The target was NiaR, a transcription repressor from Bacillota. The site was a mixed surface of helices, strands and loops, offering hydrophobic side chains, charged groups and exposed backbone to a helical minibinder of 70 residues.

Target sequence: MKTKERRQKILELLDNNLPQKGTDLAAALGVSRQVIVQDIAVLRAAGVNILATPQGYLLPGRENLCRRTFACRHDLAGLEQELLLMVDYGGKVIDVIVEHPLYGEIRGYLMLSSRYEVRKFVTDLKASDARPLYTLTGNGVHLHTVEASRQELLDTIEDRLARAGFLLK

Starting binder sequence: MSELHEMLKRLSKDELIWFIQQLQESERGAQLGLIEFNKAIKKKGLDPNDPEVFVSYVREKYEEWKRRNQ

Co-folded model of the target and the binder:
């Protein structure tokens, strides 16, 4: 195996955002551990952010996040509660999407990841007298794309939205 | 209650299509675009919760856009 191809395969093996021991990388690629150590050193010198940890080599993932779209319905009184619920269980609220029968999909990006950001957003709405986008259709129905580090967090968010009466089935 | 829906019913079809397109084309997304739209109305000392004010402002901007594009 050529050195350049081997280093690319190392990056592919590390792309799961989990520590990989040098001995496991060596076995997977049919080389000695010393060759893996040398390859990692070259990759790090080239600017690849590989961490050496007691559990193994780690390439911190930028795409280790899960996304799910929830169909929601509520009135204005439910807006803050819905958003707080999502962020409190580890979600980042990416957007709000309104499906309008005449205009199709209308999307507003929110990018809310904390109680502080949710409350600032709600304050900005009130200060501007702006209405939430979901009021465009008259029925209160809207979608949220929520991003979290694990599927279990999205499962919890879904359950809590359902229990609170915000989730549409 | 769908207050935005009720205000927008007062617009002609062409005015409404144009307005929705402006929100969708907003650099920071449709929700923030609507916030900025309301801020512009308030900066003129007007109440964006008044349907006559809101609709009149949308019409003004639509007619302004039409003149620029024809």
């Amino acid at each position: 195996m050529k050195t350049k191809e081997r280093r690319q395969k190392i990056l592919e093996l590390l792309d799961n955002n989990l520590p990989q021991k040098g001995t496991d990388l060596a076995a997977a690629l049919g080389v000695s551990r010393q060759v893996i150590v040398q390859d990692i050193a070259v990759l790090r010198a080239a600017g690849v952010n590989i961490l050496a940890t007691p559990q193994g080599y780690l390439l911190p993932g930028r795409e280790n996040l899960c996304r799910r779209t929830f169909a929601c319905r509520h009135d204005l009184a439910g807006l803050e509660q819905e958003l707080l619920l999502m962020v409190d269980y580890g979600g980042k609220v990416i957007d709000v999407i309104v499906e309008h029968p005449l205009y199709g999909e209308i999307r507003g990006y929110l990018m809310l990841s904390s109680r502080y950001e949710v409350r600032k957003f709600v304050t900005d709405l009130k200060a501007s007298d702006a209405r939430p986008l979901y009021t465009l259709t008259g029925n209160g129905v809207h979608l949220h794309t929520v991003e979290a580090s694990r599927q279990e967090l999205l499962d919890t968010i879904e359950d809590r939205l359902a229990r609170a009466g915000f989730l549409l089935k | 209650m769908s207050e935005l829906h009720e205000m927008l019913k007062r617009l002609s079809k062409d005015e409404l299509i144009w307005f929705i397109q402006q929100l969708q084309e907003s650099e920071r997304g449709a929700q923030l675009g609507l916030i900025e739209f309301n801020k512009a109305i308030k900066k003129k000392g007007l109440d964006p919760n008044d349907p006559e004010v809101f609709v009149s402002y949308v019409r003004e901007k639509y007619e302004e856009w039409k003149r620029r594009n024809q």

All structures and binding outcomes here were computed rather than measured. Each candidate made one substitution in the working design, meaning the best binder up to that point, and was compared with it.

The first candidate changed K to S at position 42, in the binder's third helix, and predicted binding was much weaker. The lysine had rested against target S128 and formed a salt bridge with D129. Serine is short and uncharged, so losing that pairing was a plausible cause, although the candidate could not be placed reliably on the target.

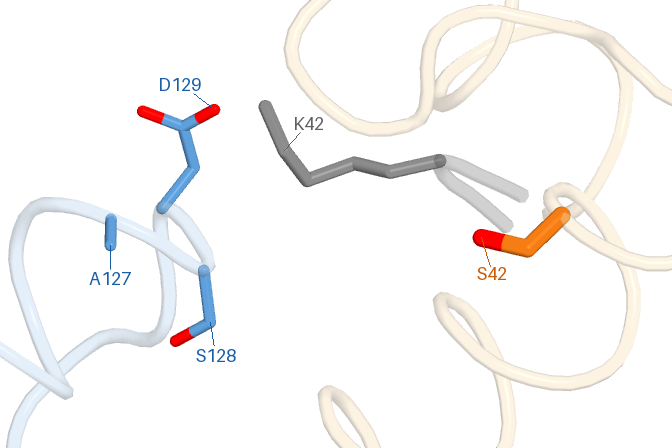
K to S at position 42, overlaid on the earlier pose, with the old side chain gray, the new one orange and target A127, S128 and D129 blue. In every panel, a dashed line is a polar contact in that particular model; the text goes by what most predictions agree on, which may be fewer bonds.

With R to I at position 28, in the loop between the binder's second and third helices, predicted binding was also much weaker. The arginine had no consistent target contact, and the candidate had no dependable binding pose, so contacts did not explain the result. A beta-branched side chain may have restricted the loop's shape.

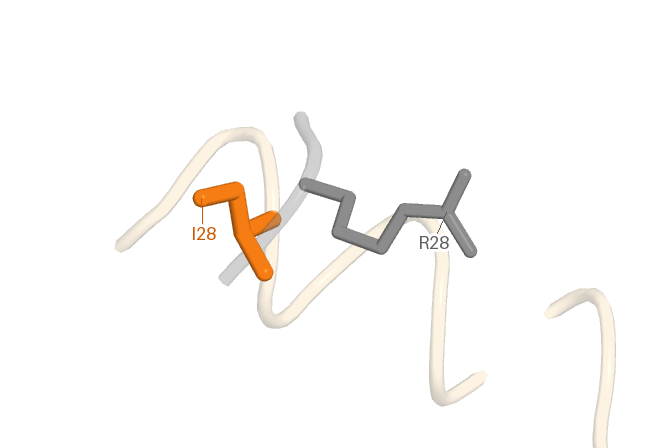
R to I at position 28, overlaid on the earlier pose, with no target residue near enough to draw.

Changing I to F at position 17, in the second helix, made predicted binding stronger. Isoleucine had touched only target Y103, whereas phenylalanine reached L102 as well, suggesting that the flat ring covered this hydrophobic loop better. Elsewhere, binder Q21 gained a hydrogen bond to Y103 and binder M7 lost contact with target R131. This candidate became the working design.

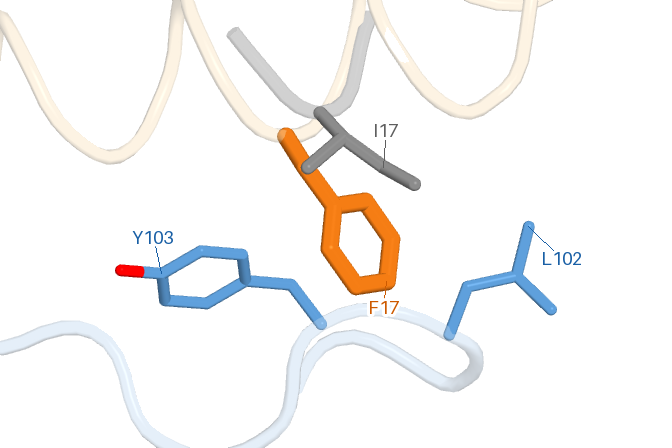
I to F at position 17, beside target L102 and Y103.

K to Y at position 39, in the third helix, gave much weaker predicted binding. The lysine had lain against target S128, and no trustworthy pose emerged with tyrosine. A rigid ring may have fitted poorly where a flexible, charged chain had been, but there were no new contacts to check that against.

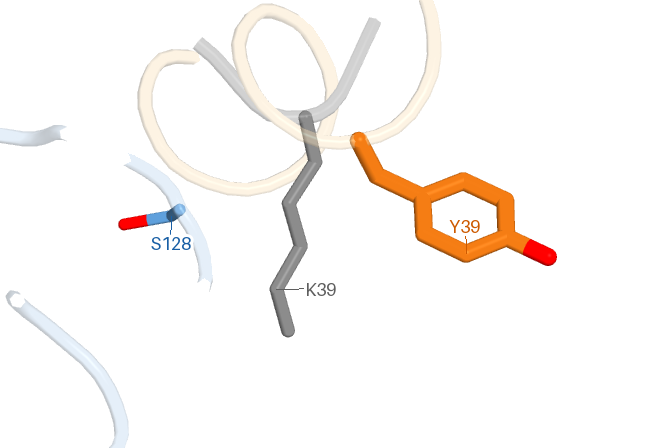
K to Y at position 39, overlaid on the earlier pose near target S128.

Next door, N to R at position 38 weakened predicted binding. Asparagine had hydrogen bonded to the backbone of target S128 and D129. Arginine traded those bonds for a salt bridge with D129, but also brought its positive charge close to target R131. Binder H5 lost its backbone hydrogen bond with target T135 too. Repulsion and the shifted contacts probably outweighed the new salt bridge.

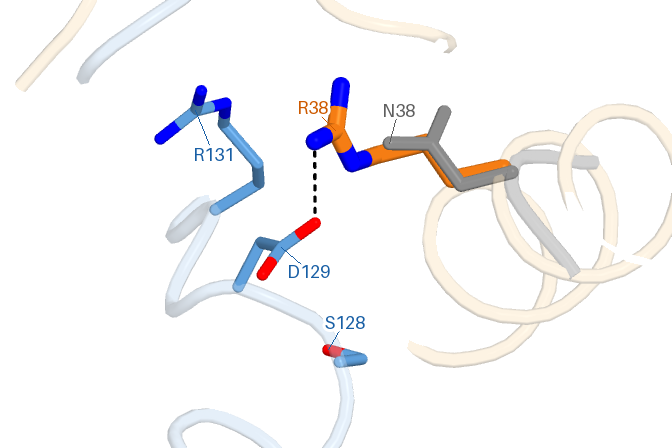
N to R at position 38, with the old binder overlaid on the new pose near target S128, D129 and R131.

For Q to Y at position 31, early in the third helix, predicted binding came out weaker. Glutamine had sat among target L110, F121, P132 and L133 while hydrogen bonding to the backbone of R131 and L133. Tyrosine added contact with target V96 and L125 but kept only the bond to L133, and binder A30 and I35 each lost some packing. The extra hydrophobic contact apparently did not repay those losses.

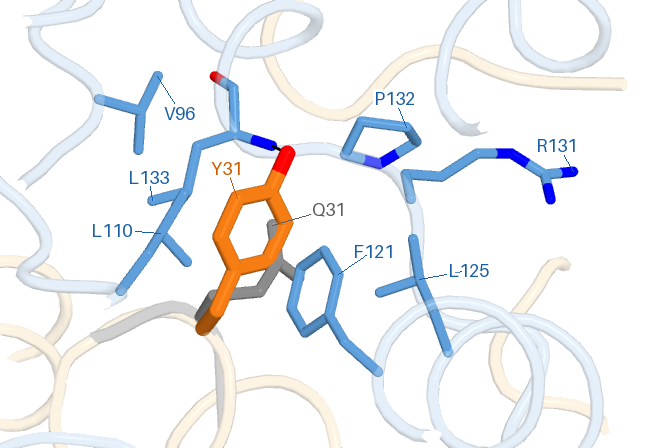
Q to Y at position 31, with the old binder overlaid on the new pose among target V96, F121, L125, R131 and L133.

One turn along that helix, I to Q at position 35 left predicted binding much weaker. Isoleucine had packed against target L125 and A130. Glutamine still reached both, touched S128 and even hydrogen bonded to the backbone of D124. The likely problem was that a polar amide made a poor cover for a nonpolar patch, however many residues it touched.

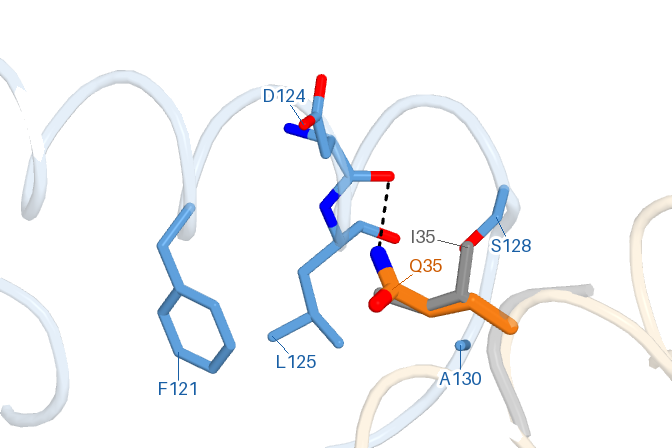
I to Q at position 35, with the old binder overlaid on the new pose near target D124, L125, S128 and A130.

A candidate with F to W at position 17 had weaker predicted binding. Tryptophan retained contact with target Y103 but not L102, and the hydrogen bond from binder Q21 to Y103 disappeared. Both contacts had arrived with phenylalanine, which suggested that the ring's fit mattered more than its size.

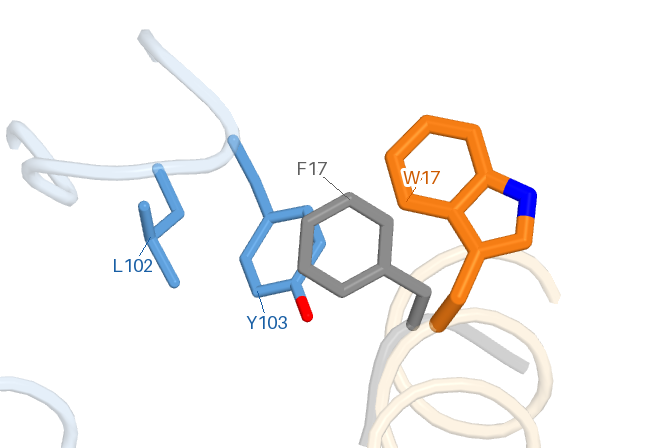
F to W at position 17, beside target L102 and Y103.

Substituting H to Y at position 5, in the first helix, left predicted binding about the same. Both residues lay against target L136, T137 and G138 and made a backbone-to-backbone hydrogen bond with T135, a kind of bond that needs no particular side chain. Tyrosine also reached target P101 without evident benefit, so the working design kept histidine.

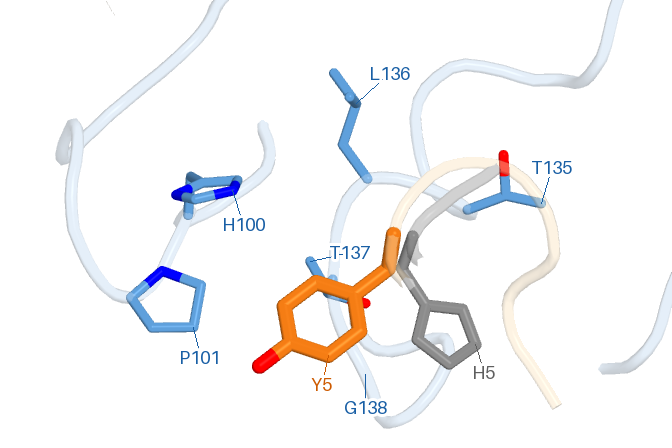
H to Y at position 5, near target P101, T135, L136, T137 and G138.

R to G at position 28 strengthened predicted binding. Where arginine had made no lasting contact, glycine only grazed target A52, T53, P54 and Y109. Such light contact hardly explained the gain. Glycine can adopt backbone angles that other residues disfavor, and may have let the loop settle near the target, which would also fit the poor result with isoleucine. G28 joined F17 in the working design.

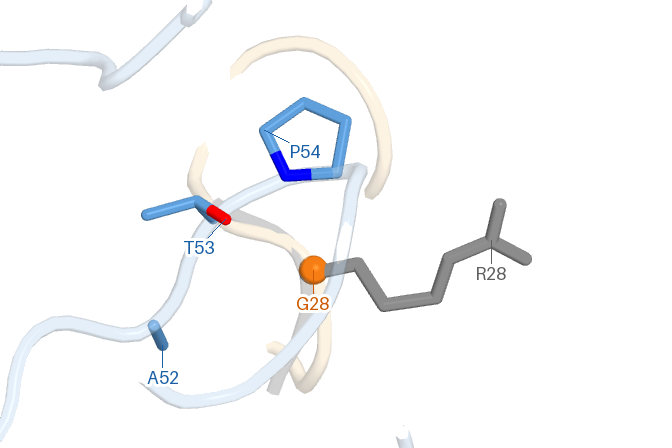
R to G at position 28, with the old binder overlaid on the new pose near target A52, T53 and P54.

After Q to R at position 31, predicted binding was much weaker. The candidate's placement was too uncertain to assign contacts. Glutamine had bonded to target backbone within the largely hydrophobic pocket around F121 and L133, where burying a longer, charged side chain would presumably be costly.

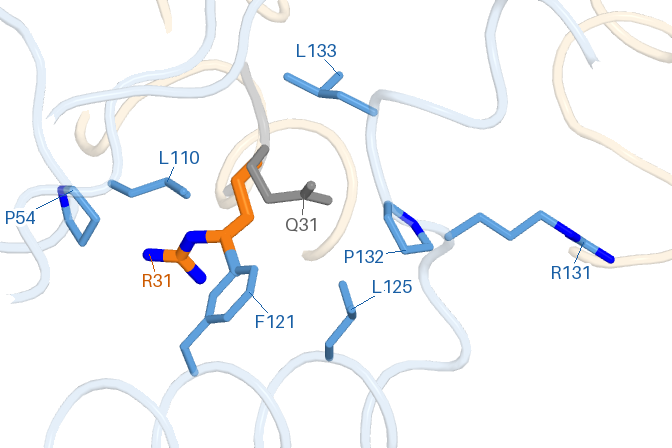
Q to R at position 31, with target L110, F121, R131, P132 and L133.

The substitution of Q to W at position 24, in the second helix, produced much weaker predicted binding. Glutamine had touched target I106 and hydrogen bonded to Y103 and the backbone of R107. Tryptophan instead lay against target R44, R107 and Y109, with a backbone hydrogen bond to R44. These contacts seemed a poor replacement for a slim amide bonded along the target's strand.

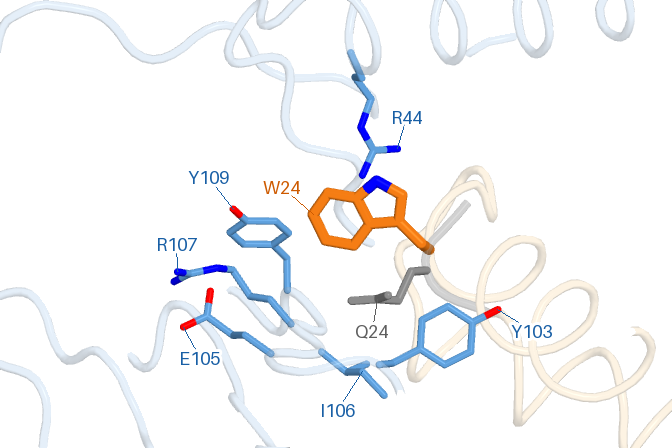
Q to W at position 24, near target R44, Y103, I106, R107 and Y109.

In the loop after the third helix, P to Y at position 48 made predicted binding weaker. Proline had only brushed target S128 and D129. Tyrosine leaned on D129 and hydrogen bonded to its backbone, but binder N38 and K42 both lost contact with target S128. The ring may have disturbed these neighbors, or the loop may have needed proline's rigidity.

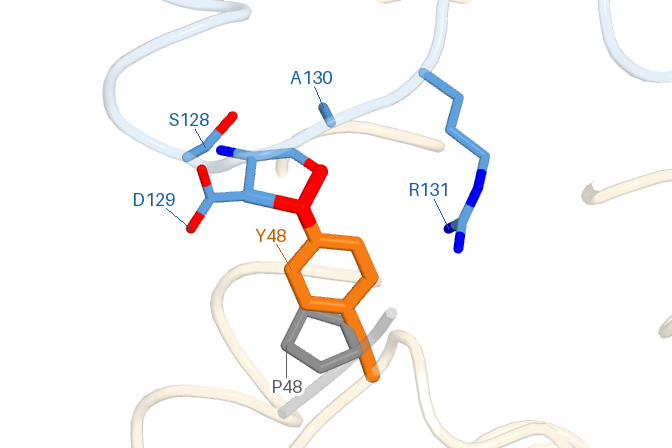
P to Y at position 48, beside target S128, D129, A130 and R131.

With Q to F at position 31, predicted binding became much weaker. Phenylalanine kept glutamine's hydrophobic neighbors and added target V96, but made neither hydrogen bond to the backbone of R131 and L133. Tyrosine, which kept one, had suffered less, though in an earlier working design. Together they suggested that this pocket needed its backbone groups satisfied as well as its space filled.

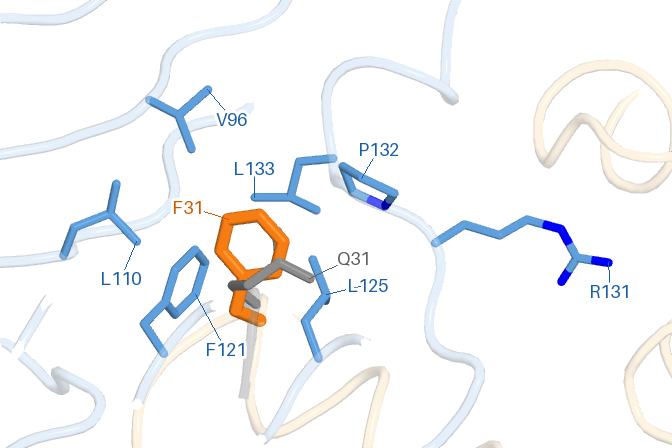
Q to F at position 31, among target V96, L110, F121, R131, P132 and L133.

Changing L to Y at position 32, in the third helix, gave stronger predicted binding. Leucine had scarcely reached target P54. Tyrosine packed against P54, F121 and D124 and hydrogen bonded to D124, so it probably helped by putting both its ring and its hydroxyl to use. Nearby packing shifted, with binder Q31 exchanging target L110 for L125 and binder I35 gaining D124, while binder A30 and K39 lost contacts. Y32 was carried forward with F17 and G28.

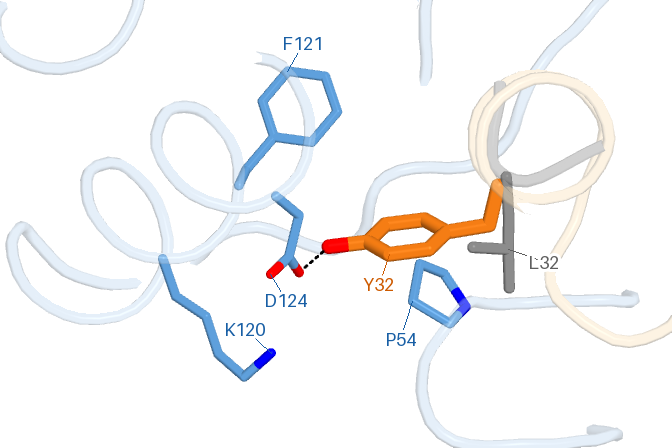
L to Y at position 32, near target P54, K120, F121 and D124.

N to Y at position 38 made no appreciable difference to predicted binding. Tyrosine gave up asparagine's hydrogen bonds to the backbone of target S128 and D129 and rested on D129 and A130. Those bonds therefore looked replaceable, supporting the idea that arginine's trouble here had been its charge. Asparagine stayed.

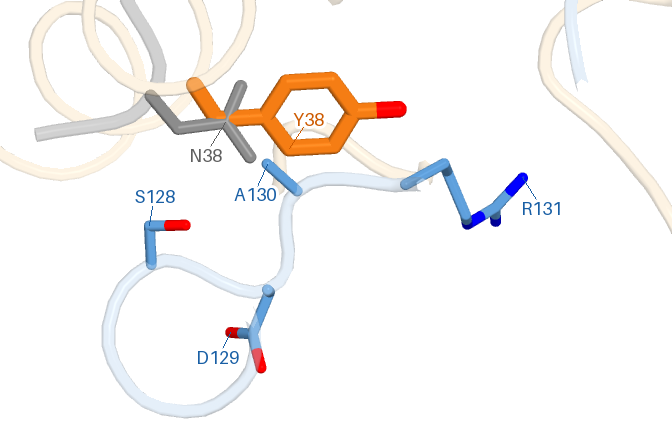
N to Y at position 38, beside target S128, D129, A130 and R131.

For L to M at position 4, in the first helix, predicted binding was essentially unchanged. Methionine covered target T135 and L136 as leucine had, consistent with their similar size and hydrophobicity. The substitution was not kept.

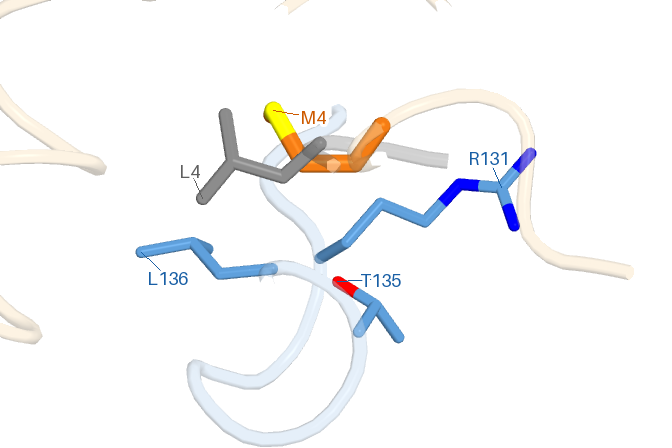
L to M at position 4, near target R131, T135 and L136.

With L to F at position 4, predicted binding again held level. The ring preserved the contacts with target T135 and L136 and added R131. Binder L8 gained contact with L136 while binder H5 lost it, so the packing seemed merely redistributed. Leucine remained.

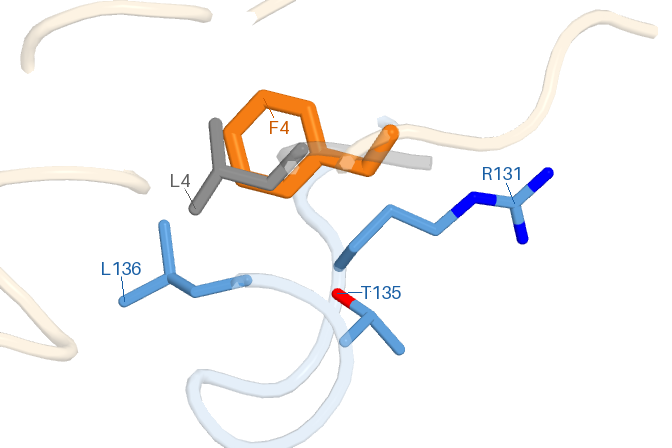
L to F at position 4, near target R131, T135 and L136.

The best design overall combined I to F at position 17, R to G at position 28 and L to Y at position 32. Its predicted binding was much stronger than that of the starting binder, and its interface was modelled with confidence.

Final binder sequence: MSELHEMLKRLSKDELFWFIQQLQESEGGAQYGLIEFNKAIKKKGLDPNDPEVFVSYVREKYEEWKRRNQ

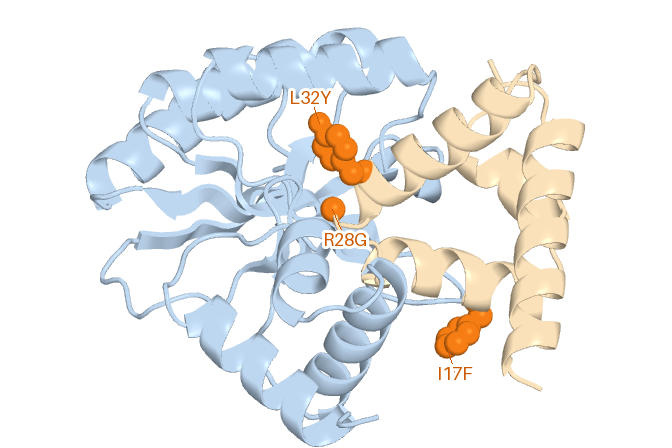
The whole final complex, with the target pale blue, the binder pale orange and the side chains that differ from the start as orange spheres.

Against NiaR, the predictions favored a binder with glutamine at position 31 bonding to the backbone of target R131 and L133, and glutamine at 24 bonding to target Y103 and the R107 backbone. Around these, they favored phenylalanine at 17 against target Y103, tyrosine at 32 against F121 and D124, hydrophobic isoleucine at 35 over L125, and lysine at 42 paired with D129. Glycine was preferred at 28, in a loop whose E27 and G29 contacted target R33 and A52, respectively, in the final model. Binder position 4 accepted several hydrophobic side chains, and positions 5 and 38 tolerated tyrosine.

The predictions disfavored aromatic rings in place of either glutamine, arginine at 31 or 38, a polar amide at 35, serine at 42, isoleucine at 28, tryptophan at 17 and tyrosine at 39 or 48. Larger side chains improved predicted binding where they reached more of the target while leaving the existing hydrogen bonds in place.